# Fitting a two-helix minibinder to a ComF family protein

The binder covers a target surface made of exposed strands, a tyrosine-bearing helix and loops rich in lysine and arginine. The target is a putative amidophosphoribosyltransferase of the ComF family from Aliarcobacter, and the binder is a 64-residue pair of helices joined by a loop. Every structure and binding effect described here is predicted by computation, not measured.

Target sequence: MEQFIKGNWTAGWTMDLHTVSCSKNSDGSFDTVRSEIGELVYKLKYQQDNTTITNLSNMVATFMKSRRIFNYIDAIIPVPPSKDRSLQPVTAIALEAGKLVGKKVDTNYIKKLKSTSEVKNIQNPDDRAKILKNAFGVIDNRYEGKNVLLFDDLYRSGTTLKELTNVLYKYGNVKNVYIITMTKTRVNR

Starting design: ELLREIRQFFKSMFEKFKREFKQLLKHLKKKNDSGKEKLDIVEDFFEDFEYEFEDDFQLMLEQQ

In silico complex, binder last:
């Protein structure tokens, strides 16, 4: 089930929760079930199942088009990856979904000014925000007065999305920032 | 009792972790990626498992 995600952005959504259920078997053991999107993302990230890119991109494209604000979006901006990799899942899905819906995908607009790879090891949200402050910039004013859509795979605390949104407003002079993530954790962080 | 439920949950999650981690290692052996990239993927797997564990634990408690 889709959910609204609140932050400093104009509006934001997640397409589904990452997990659906935890059920007890007759022998006392527990089974857990990921959502359909959660399972596809898991397969892409940890089973090298690149065929999930097409499925996820179609689902993302359908979800984007269903948003009432979609026709006003000037560009899709995938959240920059924190680590170098041969395959960048968020970028790959954004590029294909953007092609399917006929929207510009800009993978070069946001630049990383310092490393962000250690943020995930920090439990305190305020400490995470301090490390992320000034971690990002924009290359120019191409989206001044325009509407952009940030895209990411998983919403947890929203710390990176909040900082990117701040950078887009303050330094990009963007009119509206919208957020879509494929999944969200159940526990709020 | 609730403590017995929690023990069974931990056992189940540990078995899930072992199964999924073994599967990940199989896939990483087939890749030509650098040792650094493979380590980064393992670290991401641990982080994702921690978040899933927390969500699954909350679900277990809500169903009690």
């Amino acid at each position: 089930m889709e959910q609204f995600i609140k932050g400093n952005w104009t509006a934001g959504w997640t397409m589904d929760l990452h997990t659906v259920s935890c059920s007890k078997n007759s022998d006392g053991s527990f089974d857990t079930v990921r959502s359909e999107i959660g399972e596809l993302v898991y397969k892409l990230k940890y089973q090298q199942d690149n065929t999930t890119i097409t499925n996820l991109s179609n689902m993302v494209a359908t979800f984007m088009k269903s948003r009432r604000i979609f026709n006003y979006i000037d560009a899709i901006i995938p959240v920059p990856p924190s680590k170098d990799r041969s395959l960048q899942p968020v970028t790959a899905i954004a590029l294909e979904a953007g092609k399917l819906v006929g929207k510009k995908v800009d993978t070069n607009y946001i630049k990383k000014l310092k490393s962000t790879s250690e943020v995930k090891n920090i439990q305190n949200p305020d400490d995470r925000a301090k490390i992320l402050k000034n971690a990002f910039g924009v290359i120019d004013n191409r989206y001044e007065g325009k509407n952009v859509l940030l895209f990411d795979d998983l919403y947890r605390s929203g710390t990176t999305l909040k900082e990117l949104t701040n950078v887009l407003y303050k330094y990009g002079n963007v009119k509206n920032v919208y957020i879509i993530t494929m999944t969200k954790t159940r526990v709020n962080r | 009792e609730l403590l017995r439920e929690i023990r069974q949950f931990f056992k189940s999650m540990f078995e899930k972790f072992k199964r999924e981690f073994k599967q990940l290692l199989k896939h990483l052996k087939k890749k030509n990626d650098s040792g650094k990239e493979k380590l980064d993927i393992v670290e991401d797997f641990f982080e994702d498992f921690e978040y899933e564990f927390e969500d699954d634990f909350q679900l277990m408690l809500e169903q009690q």

Each round alters the best design so far and is compared with it.

## The first helix and the connecting loop

Round 1. What does E20T do in the binder's first helix?

Result: Predicted affinity decreases sharply. E20 forms a salt bridge with target R34 and rests against target Y42, whereas the variant cannot be placed reliably. Short, uncharged threonine probably cannot replace that pairing.

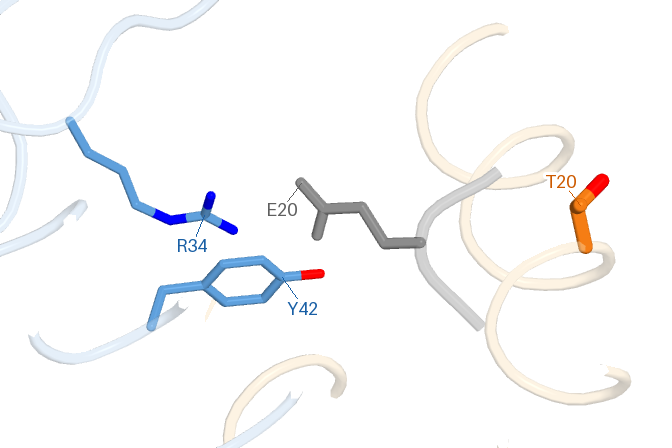
E20T near target R34 and Y42, with the variant laid onto the earlier pose, the old side chain gray, the new one orange and target residues blue. In every panel, a dashed line is a polar contact in that particular model; the description keeps to bonds found in a majority of the models.

Round 2. How does K31N fare in the binder's loop?

Result: The variant is a better predicted binder, and K31N is carried forward. Both side chains lie against target Q48, so that contact does not explain the gain. Shedding a positive charge may help near such a basic surface.

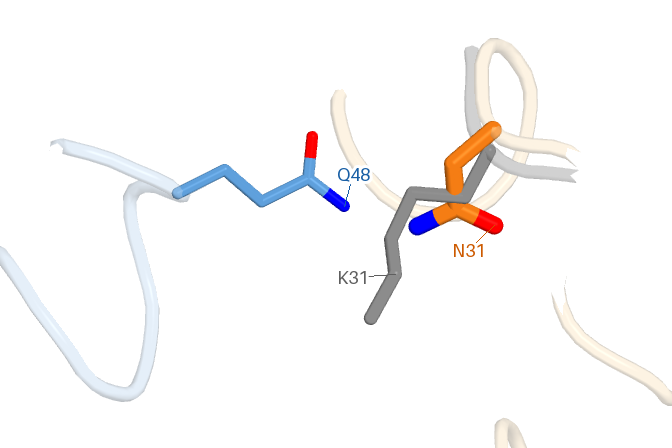
K31N beside target Q48.

Round 3. What follows from F9I in the first helix?

Result: Predicted affinity decreases. The phenylalanine ring spans target C22 and F30, while isoleucine reaches only F30. Nearby, binder E5 and Q8 lose their packing against the target, suggesting that the broad ring helps seat this end of the helix.

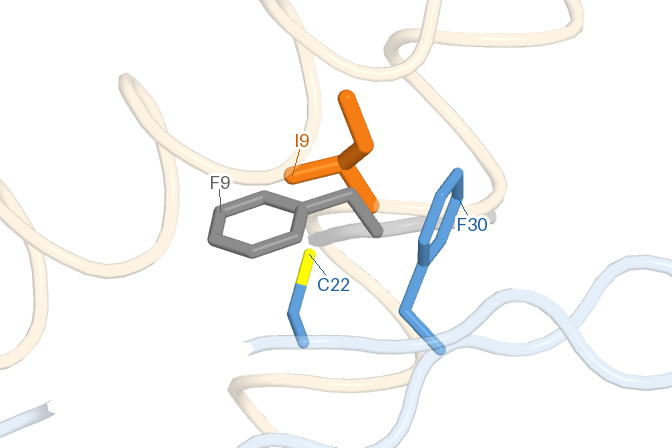
F9I with target C22 and F30.

## Both helices against the strands and basic loops

Round 4. What happens with Y51E/L59I in the second helix?

Result: Predicted affinity increases, and both substitutions are kept. Y51 lies against target H18, L154 and T185, whereas E51 forms a salt bridge with target R156. I59 retains the leucine's contacts with target S21, C22 and R186. The charge pair may contribute, but neither substitution is tested alone.

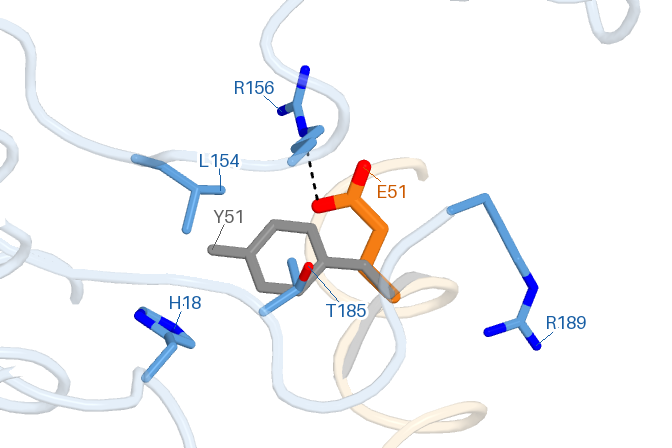
Y51E among target H18, L154, R156, T185 and R189.

Round 5. How does the design respond to K16H in the first helix?

Result: It becomes a much poorer predicted binder. K16 hydrogen-bonds to target T32, while histidine bonds to the backbone of target F30 instead. Lysine's long reach to T32 seems to outweigh any repulsion from nearby target R34.

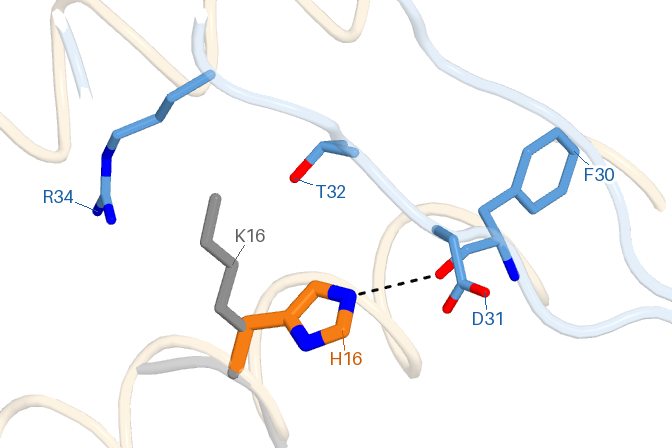
K16H with target F30, D31, T32 and R34.

Round 6. What is the effect of D44F in the second helix?

Result: Predicted affinity decreases greatly. D44 sits against target Y46 and forms salt bridges with target K83, R85 and K120. With phenylalanine, no dependable pose emerges, plausibly because a bulky nonpolar ring cannot balance those clustered charges.

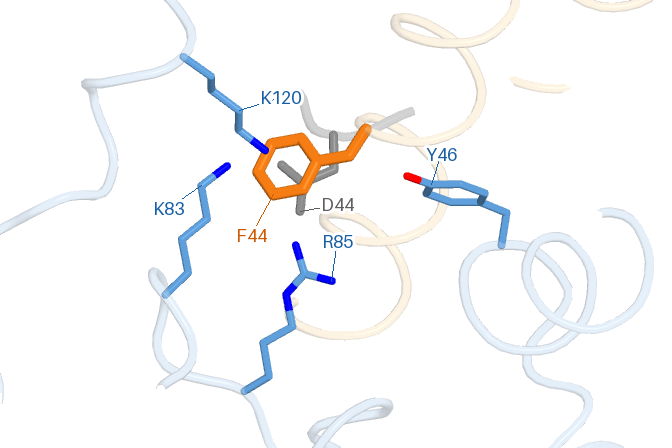
D44F laid onto the earlier pose, near target Y46, K83, R85 and K120.

Round 7. What about Q58L, farther along the same helix?

Result: This is a poorer predicted binder. Leucine touches target V187 just as glutamine does, leaving no clear local cause. Elsewhere, binder Q63 loses its hydrogen bond to the backbone of target C22, and binder E5 stops packing against target K24.

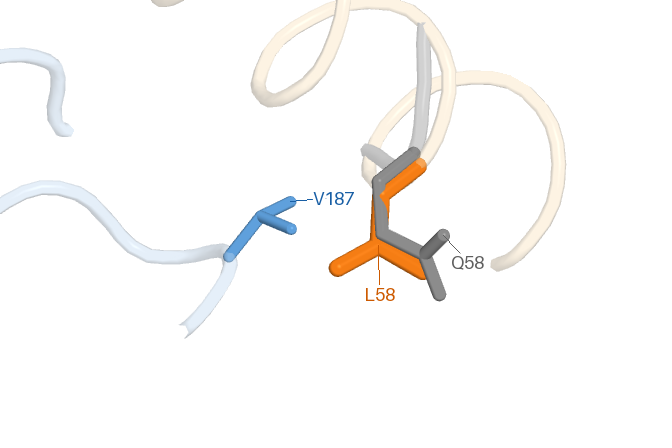
Q58L beside target V187.

Round 8. What does D56G do in the second helix?

Result: Predicted affinity increases, and D56G joins the best design so far. Aspartate presses against target C22 and T32, which glycine only grazes, and binder K16 gains a hydrogen bond to the T32 backbone. Glycine usually destabilizes helices, so the benefit may come from removing a carboxylate that has no positive partner on the target.

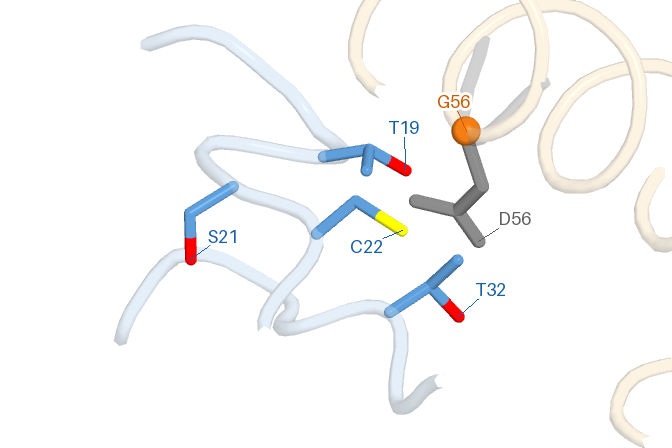
D56G with target T19, S21, C22 and T32.

Round 9. How does F9I/S12Y fare in the first helix?

Result: The pair makes a far poorer predicted binder. I9 again loses target C22. Y12 gives up serine's hydrogen bond to the backbone of target F30 and bonds to that of target T32, while binder K16 loses its own bond there. Since F9I was already unfavorable in round 3, the tyrosine cannot take all the blame.

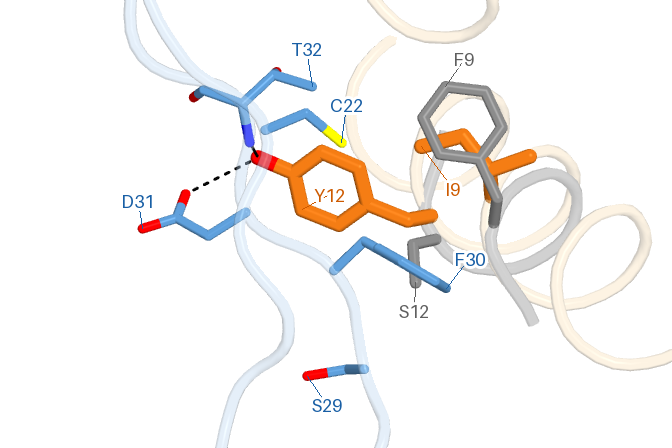
F9I/S12Y with target C22, S29, F30, D31 and T32.

Round 10. What happens when G56Y puts a large ring on the second helix?

Result: Predicted affinity stays about the same, so glycine remains. Tyrosine spreads over target T19, S21, C22, T32 and V33 and hydrogen-bonds to the backbone of V33 and R34. Binder M13 and K16 each lose a contact with target T32, which may offset those gains. Small size alone does not seem to explain round 8.

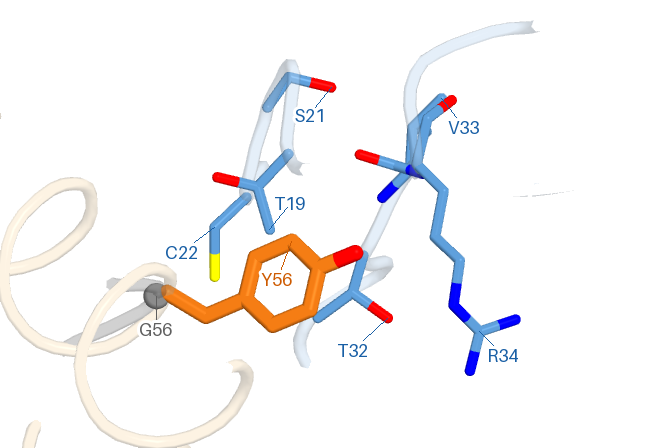
G56Y among target T19, S21, C22, T32, V33 and R34.

Round 11. What comes of E51T in the second helix?

Result: The variant is a comparable predicted binder, and E51 stays. Threonine replaces the salt bridge to target R156 with a hydrogen bond and still touches target T185, though no longer R189. A neutral polar partner for R156 apparently suffices.

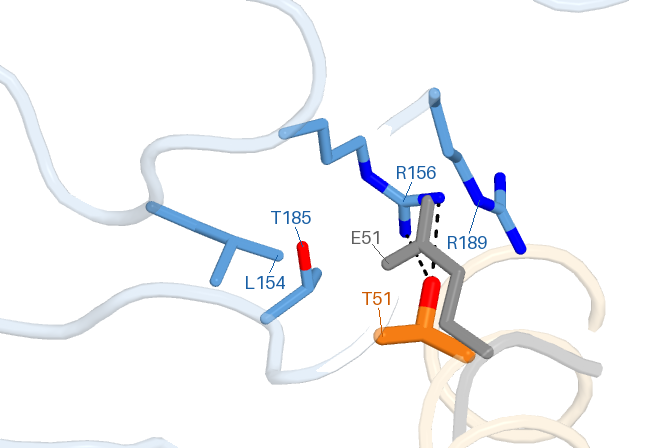
E51T with target L154, R156, T185 and R189.

Round 12. How does M13S in the first helix affect the design?

Result: Predicted affinity is essentially unchanged, and M13 is retained. Methionine leans on target T32, while serine makes no lasting contact with the target. Binder K16 also loses a hydrogen bond to T32, so that bond alone probably does not explain round 5.

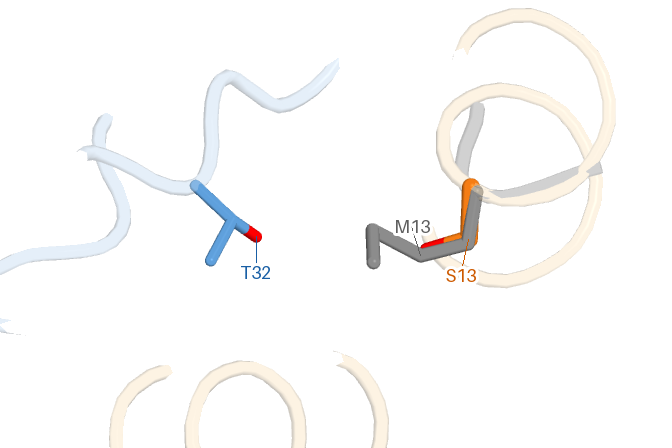
M13S beside target T32.

Round 13. What does Q58W bring to the second helix?

Result: There is little change in predicted affinity, and Q58 stays. Tryptophan lacks glutamine's contact with target V187 and finds no consistent partner, while binder D55 loses its hydrogen bond to the V187 backbone. A new salt bridge between binder E51 and target R189 may compensate.

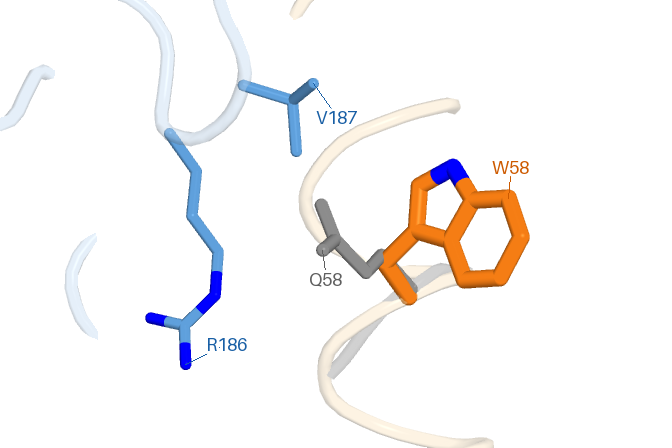
Q58W near target R186 and V187.

## Along the second helix

Round 14. What is the effect of E37N/F45I?

Result: Predicted affinity decreases steeply. E37 lies along target R85 and hydrogen-bonds to target S86, but the shorter asparagine hardly reaches either. F45 contacts target Y42 and Y46, whereas I45 meets target Y42 and K45, and the backbone hydrogen bonds from binder positions 44 and 45 to Y46 disappear. Either substitution, or both, could be responsible.

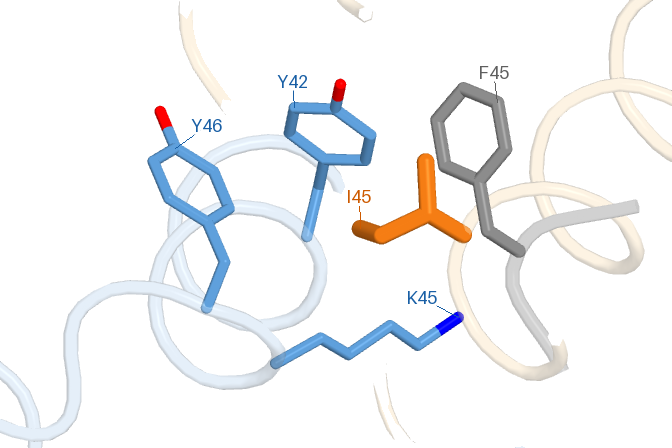
F45I with target Y42, K45 and Y46.

Round 15. How does Q58N compare with the best design so far?

Result: It is a similar predicted binder and is not adopted. The shorter amide only brushes target V187, suggesting that glutamine's contact there contributes little. As with tryptophan, binder E51 gains a salt bridge to target R189.

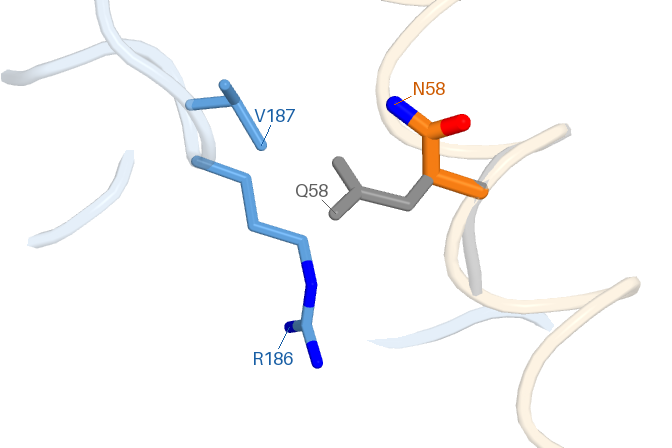
Q58N near target R186 and V187.

Round 16. What happens with E50P/Q63R?

Result: Predicted affinity decreases. Binder position 50 has no persistent target contact before or after, and R63 keeps glutamine's hydrogen bond to the backbone of target C22. The contacts leave the loss unexplained. Proline's tendency to disrupt helices is a plausible cause, though its effect is not isolated.

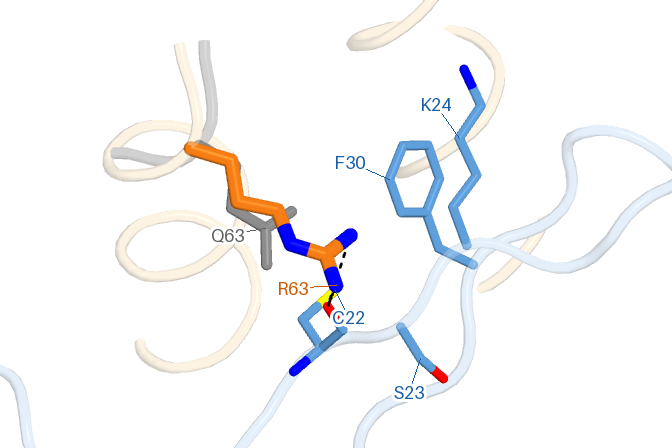
Q63R with target C22, S23, K24 and F30.

Round 17. What follows from D44I?

Result: The variant is a much poorer predicted binder. Aspartate's salt bridges to target K83 and R85 vanish, and the binder adopts a different pose, with I44 against target W13, R68 and I69. Together with D44F, this suggests that the acid helps hold the binder at its original site.

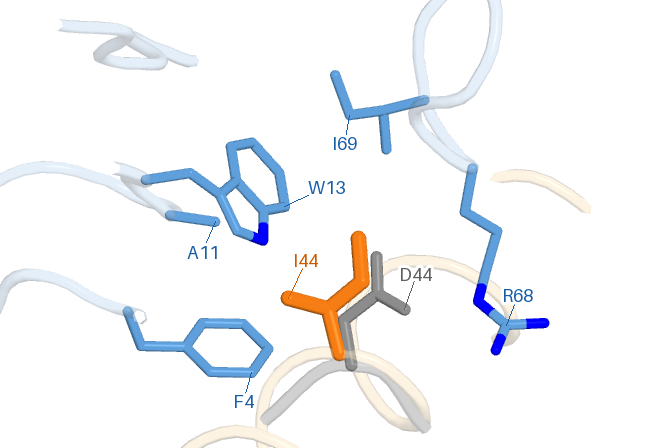
D44I near target F4, A11, W13, R68 and I69, with the old binder laid onto the new pose.

Round 18. How does E47R/D55N fare?

Result: Predicted affinity decreases. E47 rests against target K120, whereas R47 brings positive charge close to target K45, K120 and R156. N55 preserves aspartate's hydrogen bonds to the backbone of target R186 and V187 but loses contact with target T185. Repulsion at position 47 is a likely contributor, although both substitutions remove an acid.

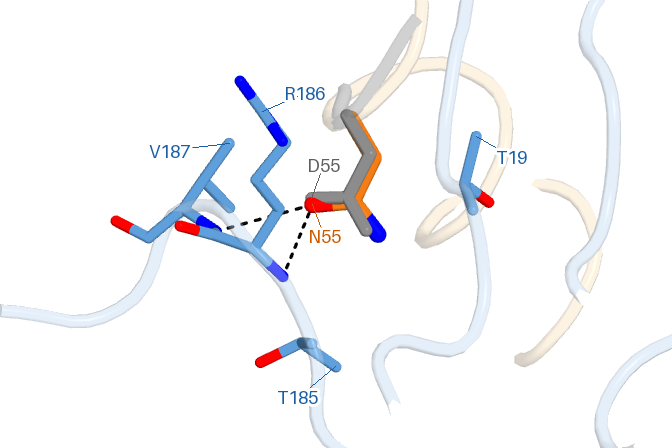
D55N with target T19, T185, R186 and V187.

## The interface as a whole

The best design overall comes from round 8 and carries K31N/Y51E/D56G/L59I. It is a far better predicted binder than the starting design.

Final design: ELLREIRQFFKSMFEKFKREFKQLLKHLKKNNDSGKEKLDIVEDFFEDFEEEFEDGFQIMLEQQ

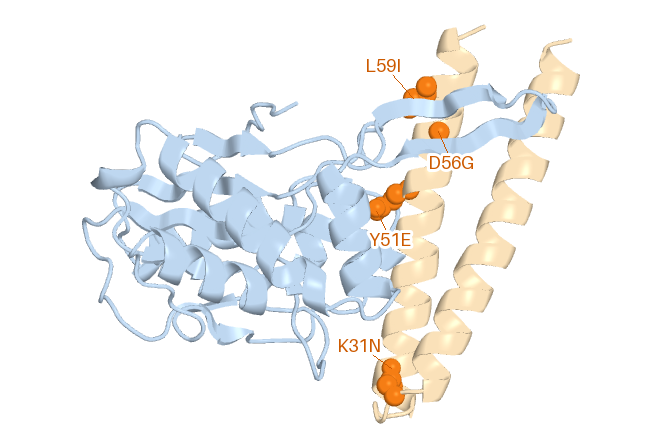
The final complex, with the target pale blue, the binder pale orange and side chains that differ from the start as orange spheres.

The predictions favor a binder that meets this target's positive charges with acids. The clearest cases are binder D44, facing target K83 and R85, and binder E20, facing target R34. Binder E43, D48 and E54 also form salt bridges, though they are untested, and position 51 accepts either glutamate or threonine beside target R156.

Around these charges, the predictions favor the binder's aromatic F9 over target C22 and F30, the long K16 near target T32, and a neutral N31 in the loop. Paired substitutions give less certain support for keeping a small polar S12, acidic E37, E47 and D55, an aromatic F45 and an aliphatic I59. Binder position 56 does better without aspartate, with glycine and tyrosine about equal. Position 13 tolerates serine, and position 58 tolerates asparagine or tryptophan but fares worse with leucine.

The predictions weigh most clearly against hydrophobic residues at binder position 44, threonine at 20 and histidine at 16. More tentatively, they discourage proline within the second helix and added positive charge facing the target's basic patches.